Side-chain changes in a nanobody modeled against an alginate lyase 2 domain-containing protein

The nanobody covered a surface of strands, loops and a short helical stretch on the alginate lyase 2 domain-containing protein of Pararhizobium antarcticum. All structures and outcomes described here were predicted by computation, and none was measured.

Target sequence: MDGQGDEYQWRIADGGHLAATLVVDELPMTSASKPGRIIIGQIHGPDDELCRLYFDNGKLYFMDDKAGEAMEETQFDLVDTAGNPTNIRLGDEFSYTIDVDGKSLVVSATHEGTTYSATDIISRFWVDKDLYFKAGAYIQVGKPGSKARAVGTGQGKVTFTALTRPTHDIFRKPSAREIDQDDDSEG

Starting nanobody: QVQLVESGGGVVQAGGSLRLSCAASGSDFSLDNVAWYRQAPGNVRRLVAAIFGDDDEINYEDSVRGRFTISRDNAENTVSLQMNSLKPEDTAIYYCNVDYLDRDSDSWGASWGQGTQVTVSS

Folding the sequences together gives this model.
Amino acid sequence: MDGQGDEYQWRIADGGHLAATLVVDELPMTSASKPGRIIIGQIHGPDDELCRLYFDNGKLYFMDDKAGEAMEETQFDLVDTAGNPTNIRLGDEFSYTIDVDGKSLVVSATHEGTTYSATDIISRFWVDKDLYFKAGAYIQVGKPGSKARAVGTGQGKVTFTALTRPTHDIFRKPSAREIDQDDDSEG
Amino acid sequence: QVQLVESGGGVVQAGGSLRLSCAASGSDFSLDNVAWYRQAPGNVRRLVAAIFGDDDEINYEDSVRGRFTISRDNAENTVSLQMNSLKPEDTAIYYCNVDYLDRDSDSWGASWGQGTQVTVSS
């Protein structure tokens, strides 16, 4: 029951909604002694990722993929109505949502009562893909020669206090996750 | 591969208008979703307007709603953005983006233009 490998899969036509409340406890470090970024939420297909939500030293943005790895990724910063980005400190509680409504991808976050969002349209490439959500802490630094975009060490830690996804009523345990796979190479 | 060429950018005074155009060319293809994005100085690229290929629904960023109009011509494979009541904060590089069906491979692709500069002076 718990830890079953059958993630709930959905199609663009059905839509999907991931909601989370969390704290980022720790970030890895790059070799330049700067905080490294982590991925905290994703929409994953069979081989590719439609959406990767990054926490980058307090700034939230997502990267999306229009047509698989053949395309350069585009960054979409989450901003408030005045265009200000997030500035979330380690230890701050915040929430995010990743929403697909048939055609659009909307990523939103709330921090200290302010809502930040970004929107993109979804390529038809994804219409016939079985998709699933991932939430966790996926580090984006690695050793030299890895597929990570930056050289660095350490771990990312997040604590989830709430997590909701389609048709899955099991609350995920708060956890920090270290992922050694090259998630950002698929974008 | 579908290639995009944007045109129509330039310098205009606040309150003015510009019309951007994006021409798609390539082997046997059809356009699906079409969109305009913009990148202001020091910022990242953001969606401005889109037409969805399945039902022609149109979406606009809130800050441009009522001032900008996206349109397409499927026979000419062109996408346009009519920009009225321009403001200094509309200053950006504007990029065309399309999804397309490549009929030679029966697969979906996407393309970006190289961008066209719009500068709105006060």
């Amino acid at each position: 029951m718990d830890g079953q490998g059958d993630e709930y899969q959905w199609r663009i036509a059905d839509g999907g909604h991931l909601a989370a409340t969390l704290v980022v406890d720790e970030l890895p470090m790059t070799s330049a002694s700067k905080p490294g970024r982590i991925i905290i939420g994703q929409i994953h297909g069979p081989d590719d990722e439609l959406c990767r939500l990054y926490f980058d030293n307090g700034k939230l943005y997502f990267m999306d993929d229009k047509a698989g790895e053949a395309m350069e990724e585009t960054q979409f910063d989450l901003v408030d109505t005045a265009g200000n980005p997030t500035n979330i400190r380690l230890g701050d509680e915040f929430s995010y949502t990743i929403d697909v409504d048939g055609k659009s991808l909307v990523v939103s976050a709330t921090h200290e009562g302010t809502t930040y969002s970004a929107t993109d349209i979804i390529s038809r490439f994804w219409v016939d893909k079985d998709l699933y959500f991932k939430a966790g802490a996926y580090i984006q630094v690695g050793k030299p020669g890895s597929k990570a975009r930056a050289v660095g060490t350490g771990q990312g830690k997040v604590t989830f206090t709430a997590l909701t996804r389609p048709t899955h009523d099991i609350f995920r345990k708060p956890s920090a996750r270290e992922i050694d796979q090259d998630d950002d190479s698929e974008g | 591969q579908v290639q995009l060429v944007e045109s129509g950018g330039g310098v205009v005074q606040a309150g003015g208008s510009l019309r951007l155009s994006c021409a798609a060319s390539g082997s046997d293809f059809s356009l699906d979703n079409v969109a305009w994005y913009r990148q202001a100085p020091g910022n990242v690229r953001r969606l401005v307007a889109a037409i969805f290929g399945d039902d022609d629904e149109i979406n606009y960023e809130d800050s441009v709603r009522g001032r900008f109009t996206i349109s397409r011509d499927n026979a000419e494979n062109t996408v346009s953005l009519q920009m009225n009541s321009l403001k200094p904060e509309d200053t950006a590089i504007y990029y065309c983006n399309v999804d397309y069906l490549d009929r030679d491979s029966d697969s979906w692709g996407a393309s970006w233009g190289q961008g066209t500069q719009v500068t709105v002076s006060s």

Residues are numbered sequentially along each chain, not by an antibody scheme. At the start, the nanobody's CDR1 and CDR2 lay against target K103, I121, I122 and R124, its CDR3 against K66 and S123 to F125, and its framework mainly against K66, F76, D77 and D120. Each trial changed the binder in the best design so far, called the incumbent, and was compared with it.

Trial 1 made N33E in CDR1, where the asparagine rested on target I121 and hydrogen-bonded to the I122 backbone. Computed binding was much weaker. The complex could not be modeled reliably; glutamate is longer, charged and unable to donate a hydrogen bond, so it probably suited this site poorly.

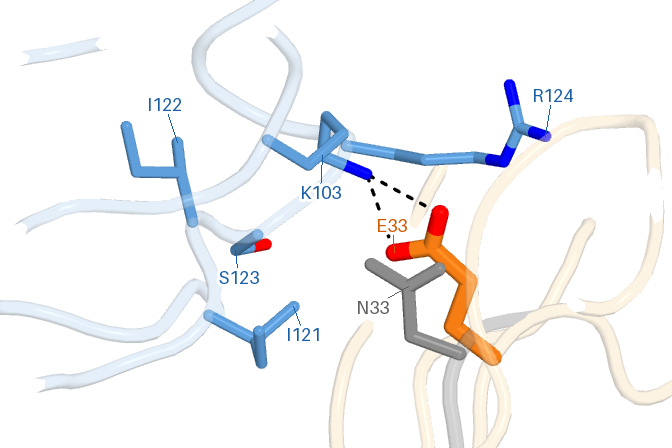
N33E beside target I121, I122 and R124, with the old side chain gray, the new one orange and target residues blue. Throughout, dashed lines are the polar contacts of just the one model drawn; the discussion ignores those that don't recur across predictions.

Trial 2, D54Q+D55I, replaced CDR2 aspartates that both formed salt bridges with target K103. Predicted affinity fell sharply. No dependable binding mode emerged. Removing negative charge around the lysine was a likely cause, although the changes were not separated.

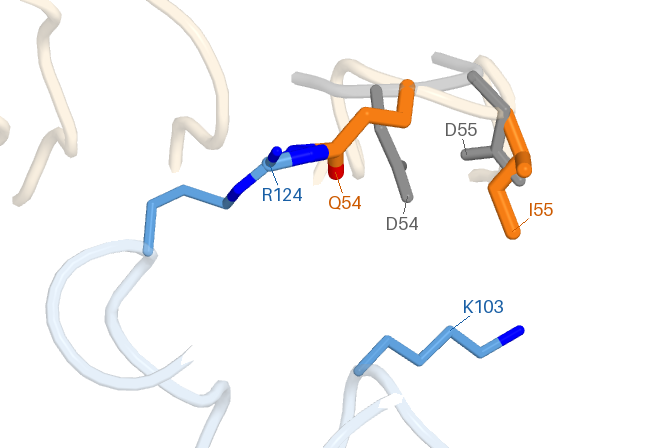
D54Q+D55I with target K103 and R124.

Trial 3 combined F52S+D99L. Binder F52 in CDR2 lay against target K103 and I121, and D99 in CDR3 against S123. When the pair was modeled, the complex was strongly destabilized. Its geometry was uncertain, and either losing the ring or placing leucine beside a polar serine could have been responsible.

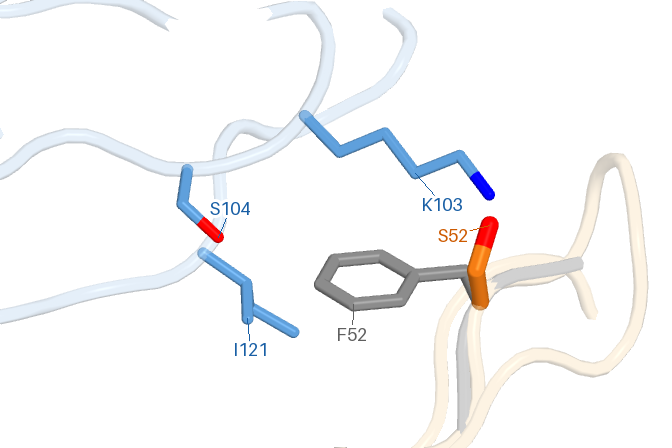
F52S overlaid on the earlier design's pose, with target K103, S104 and I121.

Trial 4 made S111I in CDR3, where the serine had no persistent contact with the target. Predicted binding improved, and this design became the incumbent. The isoleucine made no lasting contact either, so the interface did not explain the gain; its preference for extended backbone may have steadied the loop.

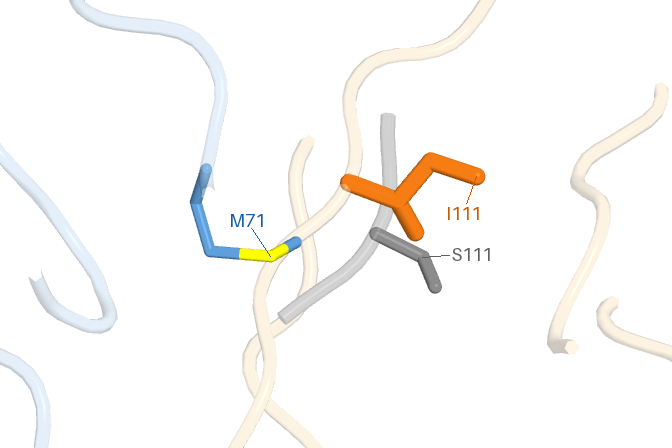
S111I with target M71.

Trial 5, W108L, replaced a CDR3 tryptophan lying against target R124 and F125. The change was predicted to diminish binding greatly. Leucine kept F125 but lost R124. Binder Y37 also lost its hydrogen bonds to target K66 and D120, although binder D99 gained a salt bridge to K66. A broad ring probably covered the arginine better.

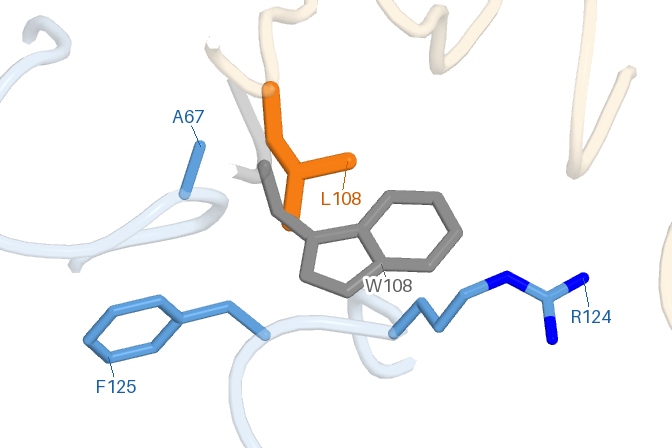
W108L with target A67, R124 and F125.

Trial 6, F52L+W108F, shrank the binder's rings at target K103 and I121 and at R124 and F125, respectively. Together the changes greatly decreased modeled affinity. No reliable placement was found, and reduced packing at either site may have contributed.

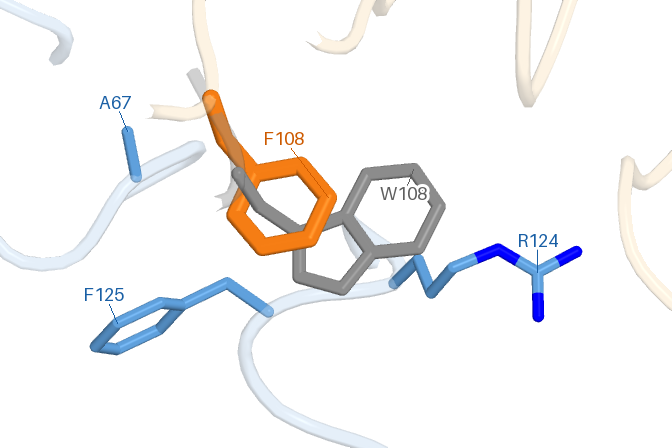
W108F with target A67, R124 and F125.

Trial 7 made A50I in CDR2, where the alanine touched target I121. Computed binding was far weaker. The model settled on no trustworthy arrangement, suggesting that there was too little room for a branched side chain.

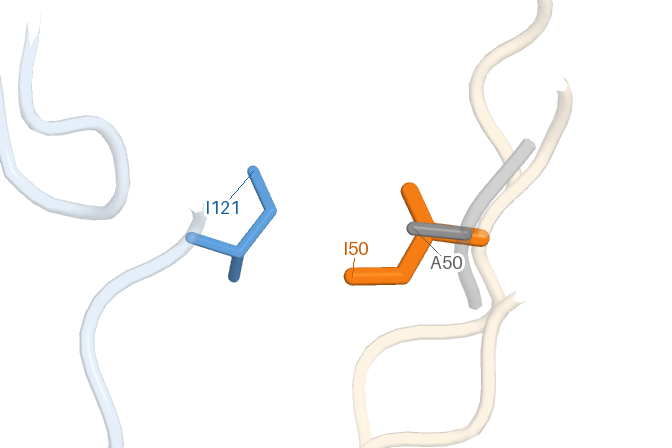
A50I with target I121.

Trial 8, A110S, altered a CDR3 alanine resting against target K66. Predicted affinity weakened. Serine retained the contact, leaving the loss unexplained, although a hydroxyl might fit less well against the lysine's hydrocarbon stem.

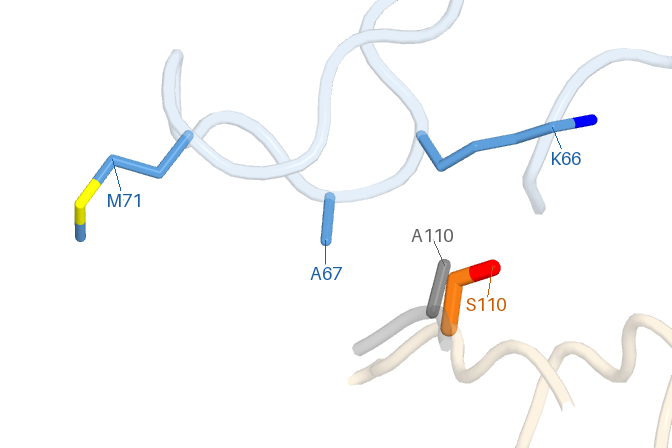
A110S with target K66, A67 and M71.

Trial 9 combined E57S+W108Y. Binder E57 in CDR2 formed a salt bridge with target K103, while W108 covered R124 and F125. The modeled complex was destabilized. Serine only grazed K103 and tyrosine kept the tryptophan's partners, while binder Y37 lost its hydrogen bond to target K66 and binder D99 paired with that lysine. This shift resembled the one with W108L, tentatively implicating the smaller ring.

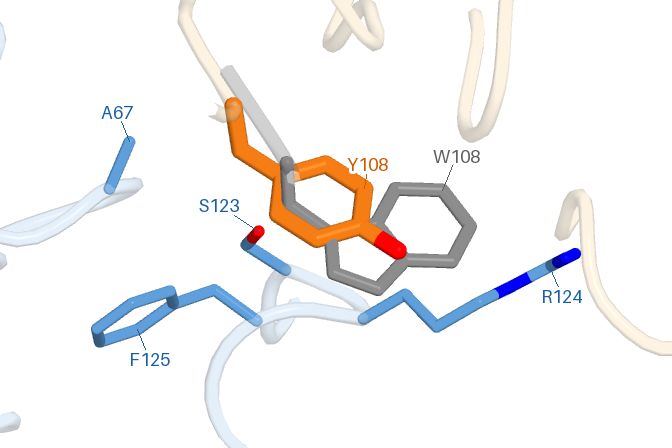
W108Y with target A67, S123, R124 and F125.

Trial 10 made D32T in CDR1, where the aspartate lay against target R124 and formed a salt bridge with it. Predicted binding declined. Threonine preserved the packing but not the charge pair, which probably accounted for the difference.

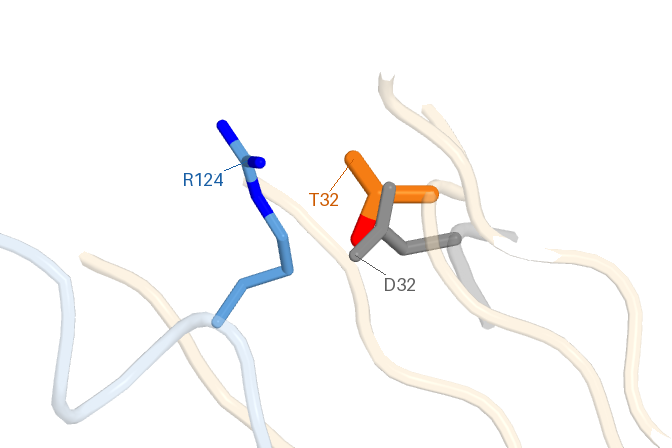
D32T with target R124.

Trial 11, E57S+I58T, replaced the CDR2 glutamate paired with target K103 and a neighboring isoleucine that had no regular target contact. The pair conferred improved predicted binding and joined S111I in the incumbent. Serine barely reached K103 and threonine stayed off the target, so contacts did not explain the gain, nor could either change be credited alone. The glutamate's salt bridge appeared dispensable, perhaps because binder D54 and D55 already engaged the lysine.

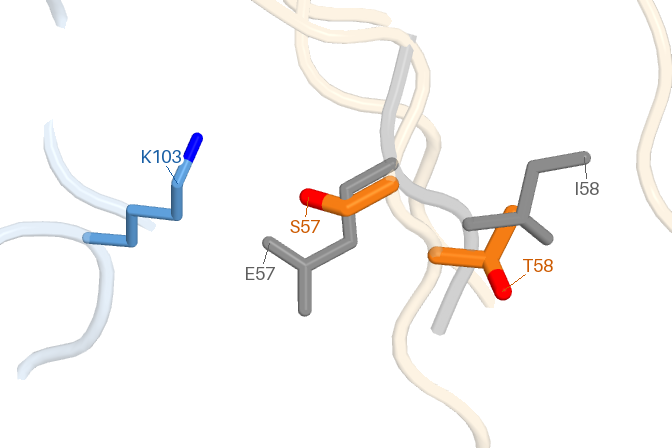
E57S+I58T with target K103.

Trial 12 made D55E, lengthening a CDR2 side chain that formed a salt bridge with target K103. The change greatly decreased predicted affinity. Glutamate kept the bridge and packed against the lysine, but binder D54 lost its own bridge, and new hydrogen bonds from binder D99 to target S123 and R124 did not compensate. The extra length probably disturbed the arrangement of acids around K103.

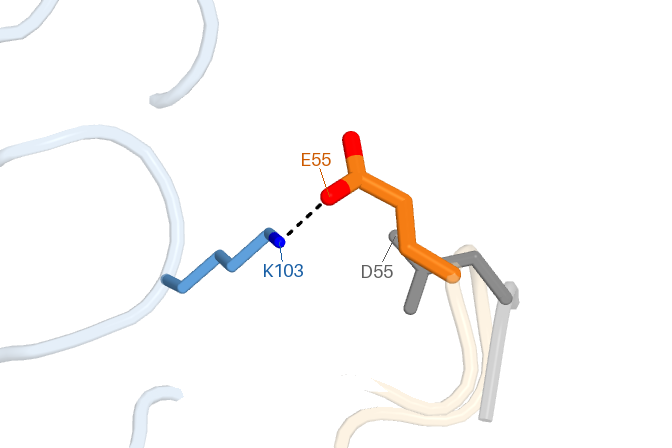
D55E with target K103.

Trial 13, G109R, replaced a CDR3 glycine that only brushed target A67. Computed binding was tighter, and the change was carried forward. Arginine held no steady target contact itself. However, binder A35 now met target I121, binder R46 and D99 hydrogen-bonded to the backbone of target D77 and R124, respectively, and binder W108 left F125. Replacing a flexible glycine may have helped indirectly by reseating the loop.

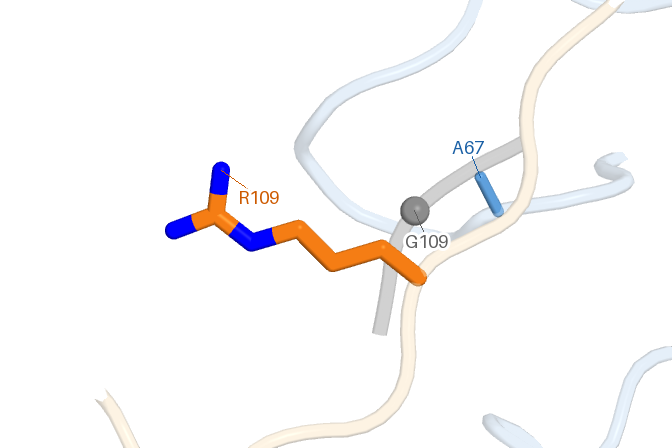
G109R with target A67.

Trial 14 made S57I in CDR2, where the incumbent's serine now hydrogen-bonded to target K103. Predicted affinity dropped steeply. Isoleucine did not engage the target, and binder A35 and V44 lost contact with target I121 and Q75. Since glutamate and serine could both interact with the lysine, this position appeared to favor a polar group.

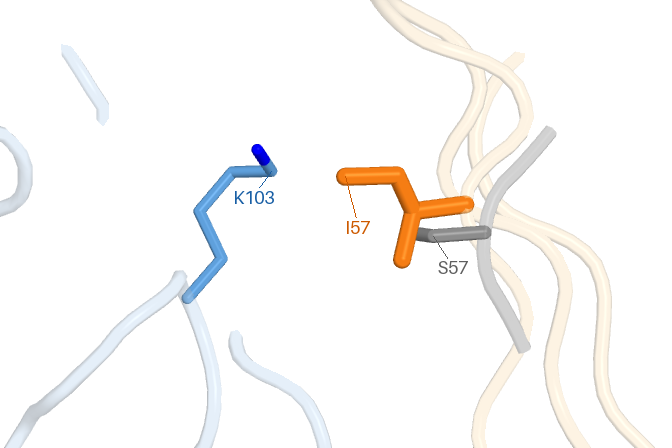
S57I with target K103.

Trial 15, D99N, neutralized a CDR3 aspartate that lay against target S123 and R124, hydrogen-bonding to the former and to the backbone of the latter. The modeled complex was severely destabilized. Its structure was too uncertain to interpret, but asparagine is nearly the same size, which suggested that the carboxylate itself mattered.

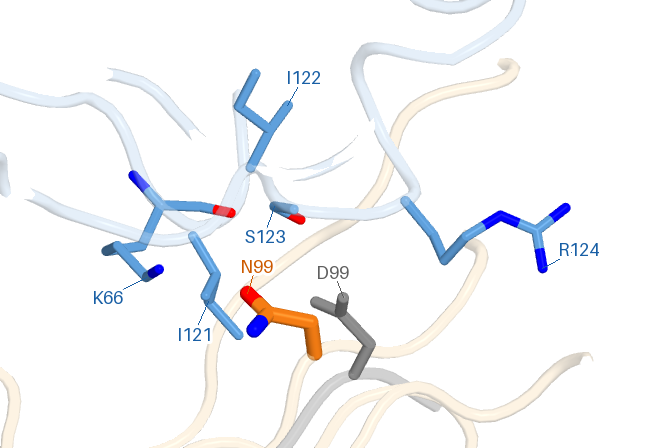
D99N overlaid on the earlier design's pose, with target K66, S123 and R124.

Trial 16 made F52L alone, replacing the CDR2 ring that lay against target K103 and I121. Predicted binding weakened greatly. Leucine retained only I121, and K103 exchanged binder D55 and S57 for binder D32 and N33. The ring probably held the lysine near its CDR2 partners, consistent with both earlier variants that lacked it.

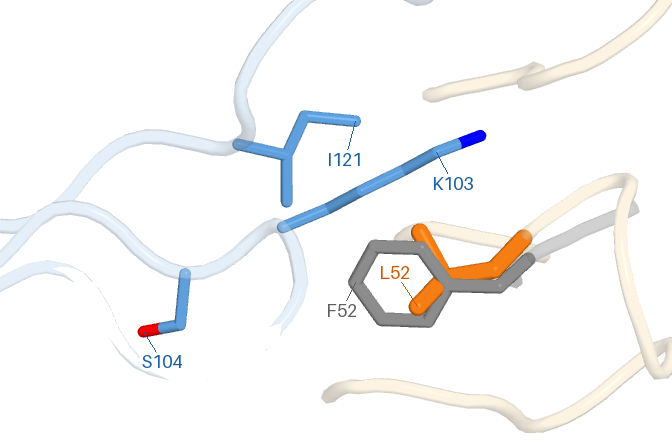
F52L with target K103, S104 and I121.

The best design overall came from trial 13 and carried E57S+I58T+G109R+S111I. Its predicted binding was much better than that of the starting nanobody, and its interface was modeled with confidence.

Final nanobody: QVQLVESGGGVVQAGGSLRLSCAASGSDFSLDNVAWYRQAPGNVRRLVAAIFGDDDSTNYEDSVRGRFTISRDNAENTVSLQMNSLKPEDTAIYYCNVDYLDRDSDSWRAIWGQGTQVTVSS

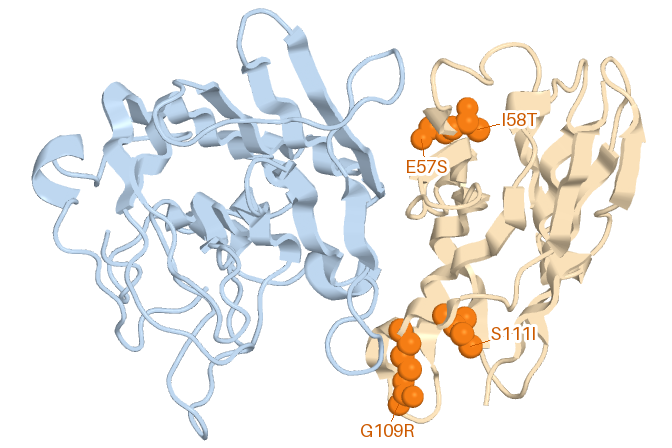
The final complex, with the target pale blue, the binder pale orange and side chains differing from the start as orange spheres.

Overall, the predictions favored a binder that met this target's basic residues with short acids and broad rings. Around target K103, they favored binder aspartates at 54 and 55, phenylalanine at 52 and a small polar residue at 57. Around target S123 and R124, they favored binder aspartates at 32 and 99 and tryptophan at 108. Small alanines at binder 50 and 110 suited target I121 and K66, and asparagine was preferred to glutamate at 33. Binder Y37, V44, R46 and L47 supplied framework contacts but were never varied.

The predictions disfavored neutralizing the binder's acids at 32 and 99, lengthening the one at 55, shrinking the rings at 52 and 108, and placing isoleucine at 50 or 57. The predicted gains came with binder R109, I111 and the S57 and T58 pair, mostly outside direct contact, so the most promising changes lay beside the main contact residues and left them intact.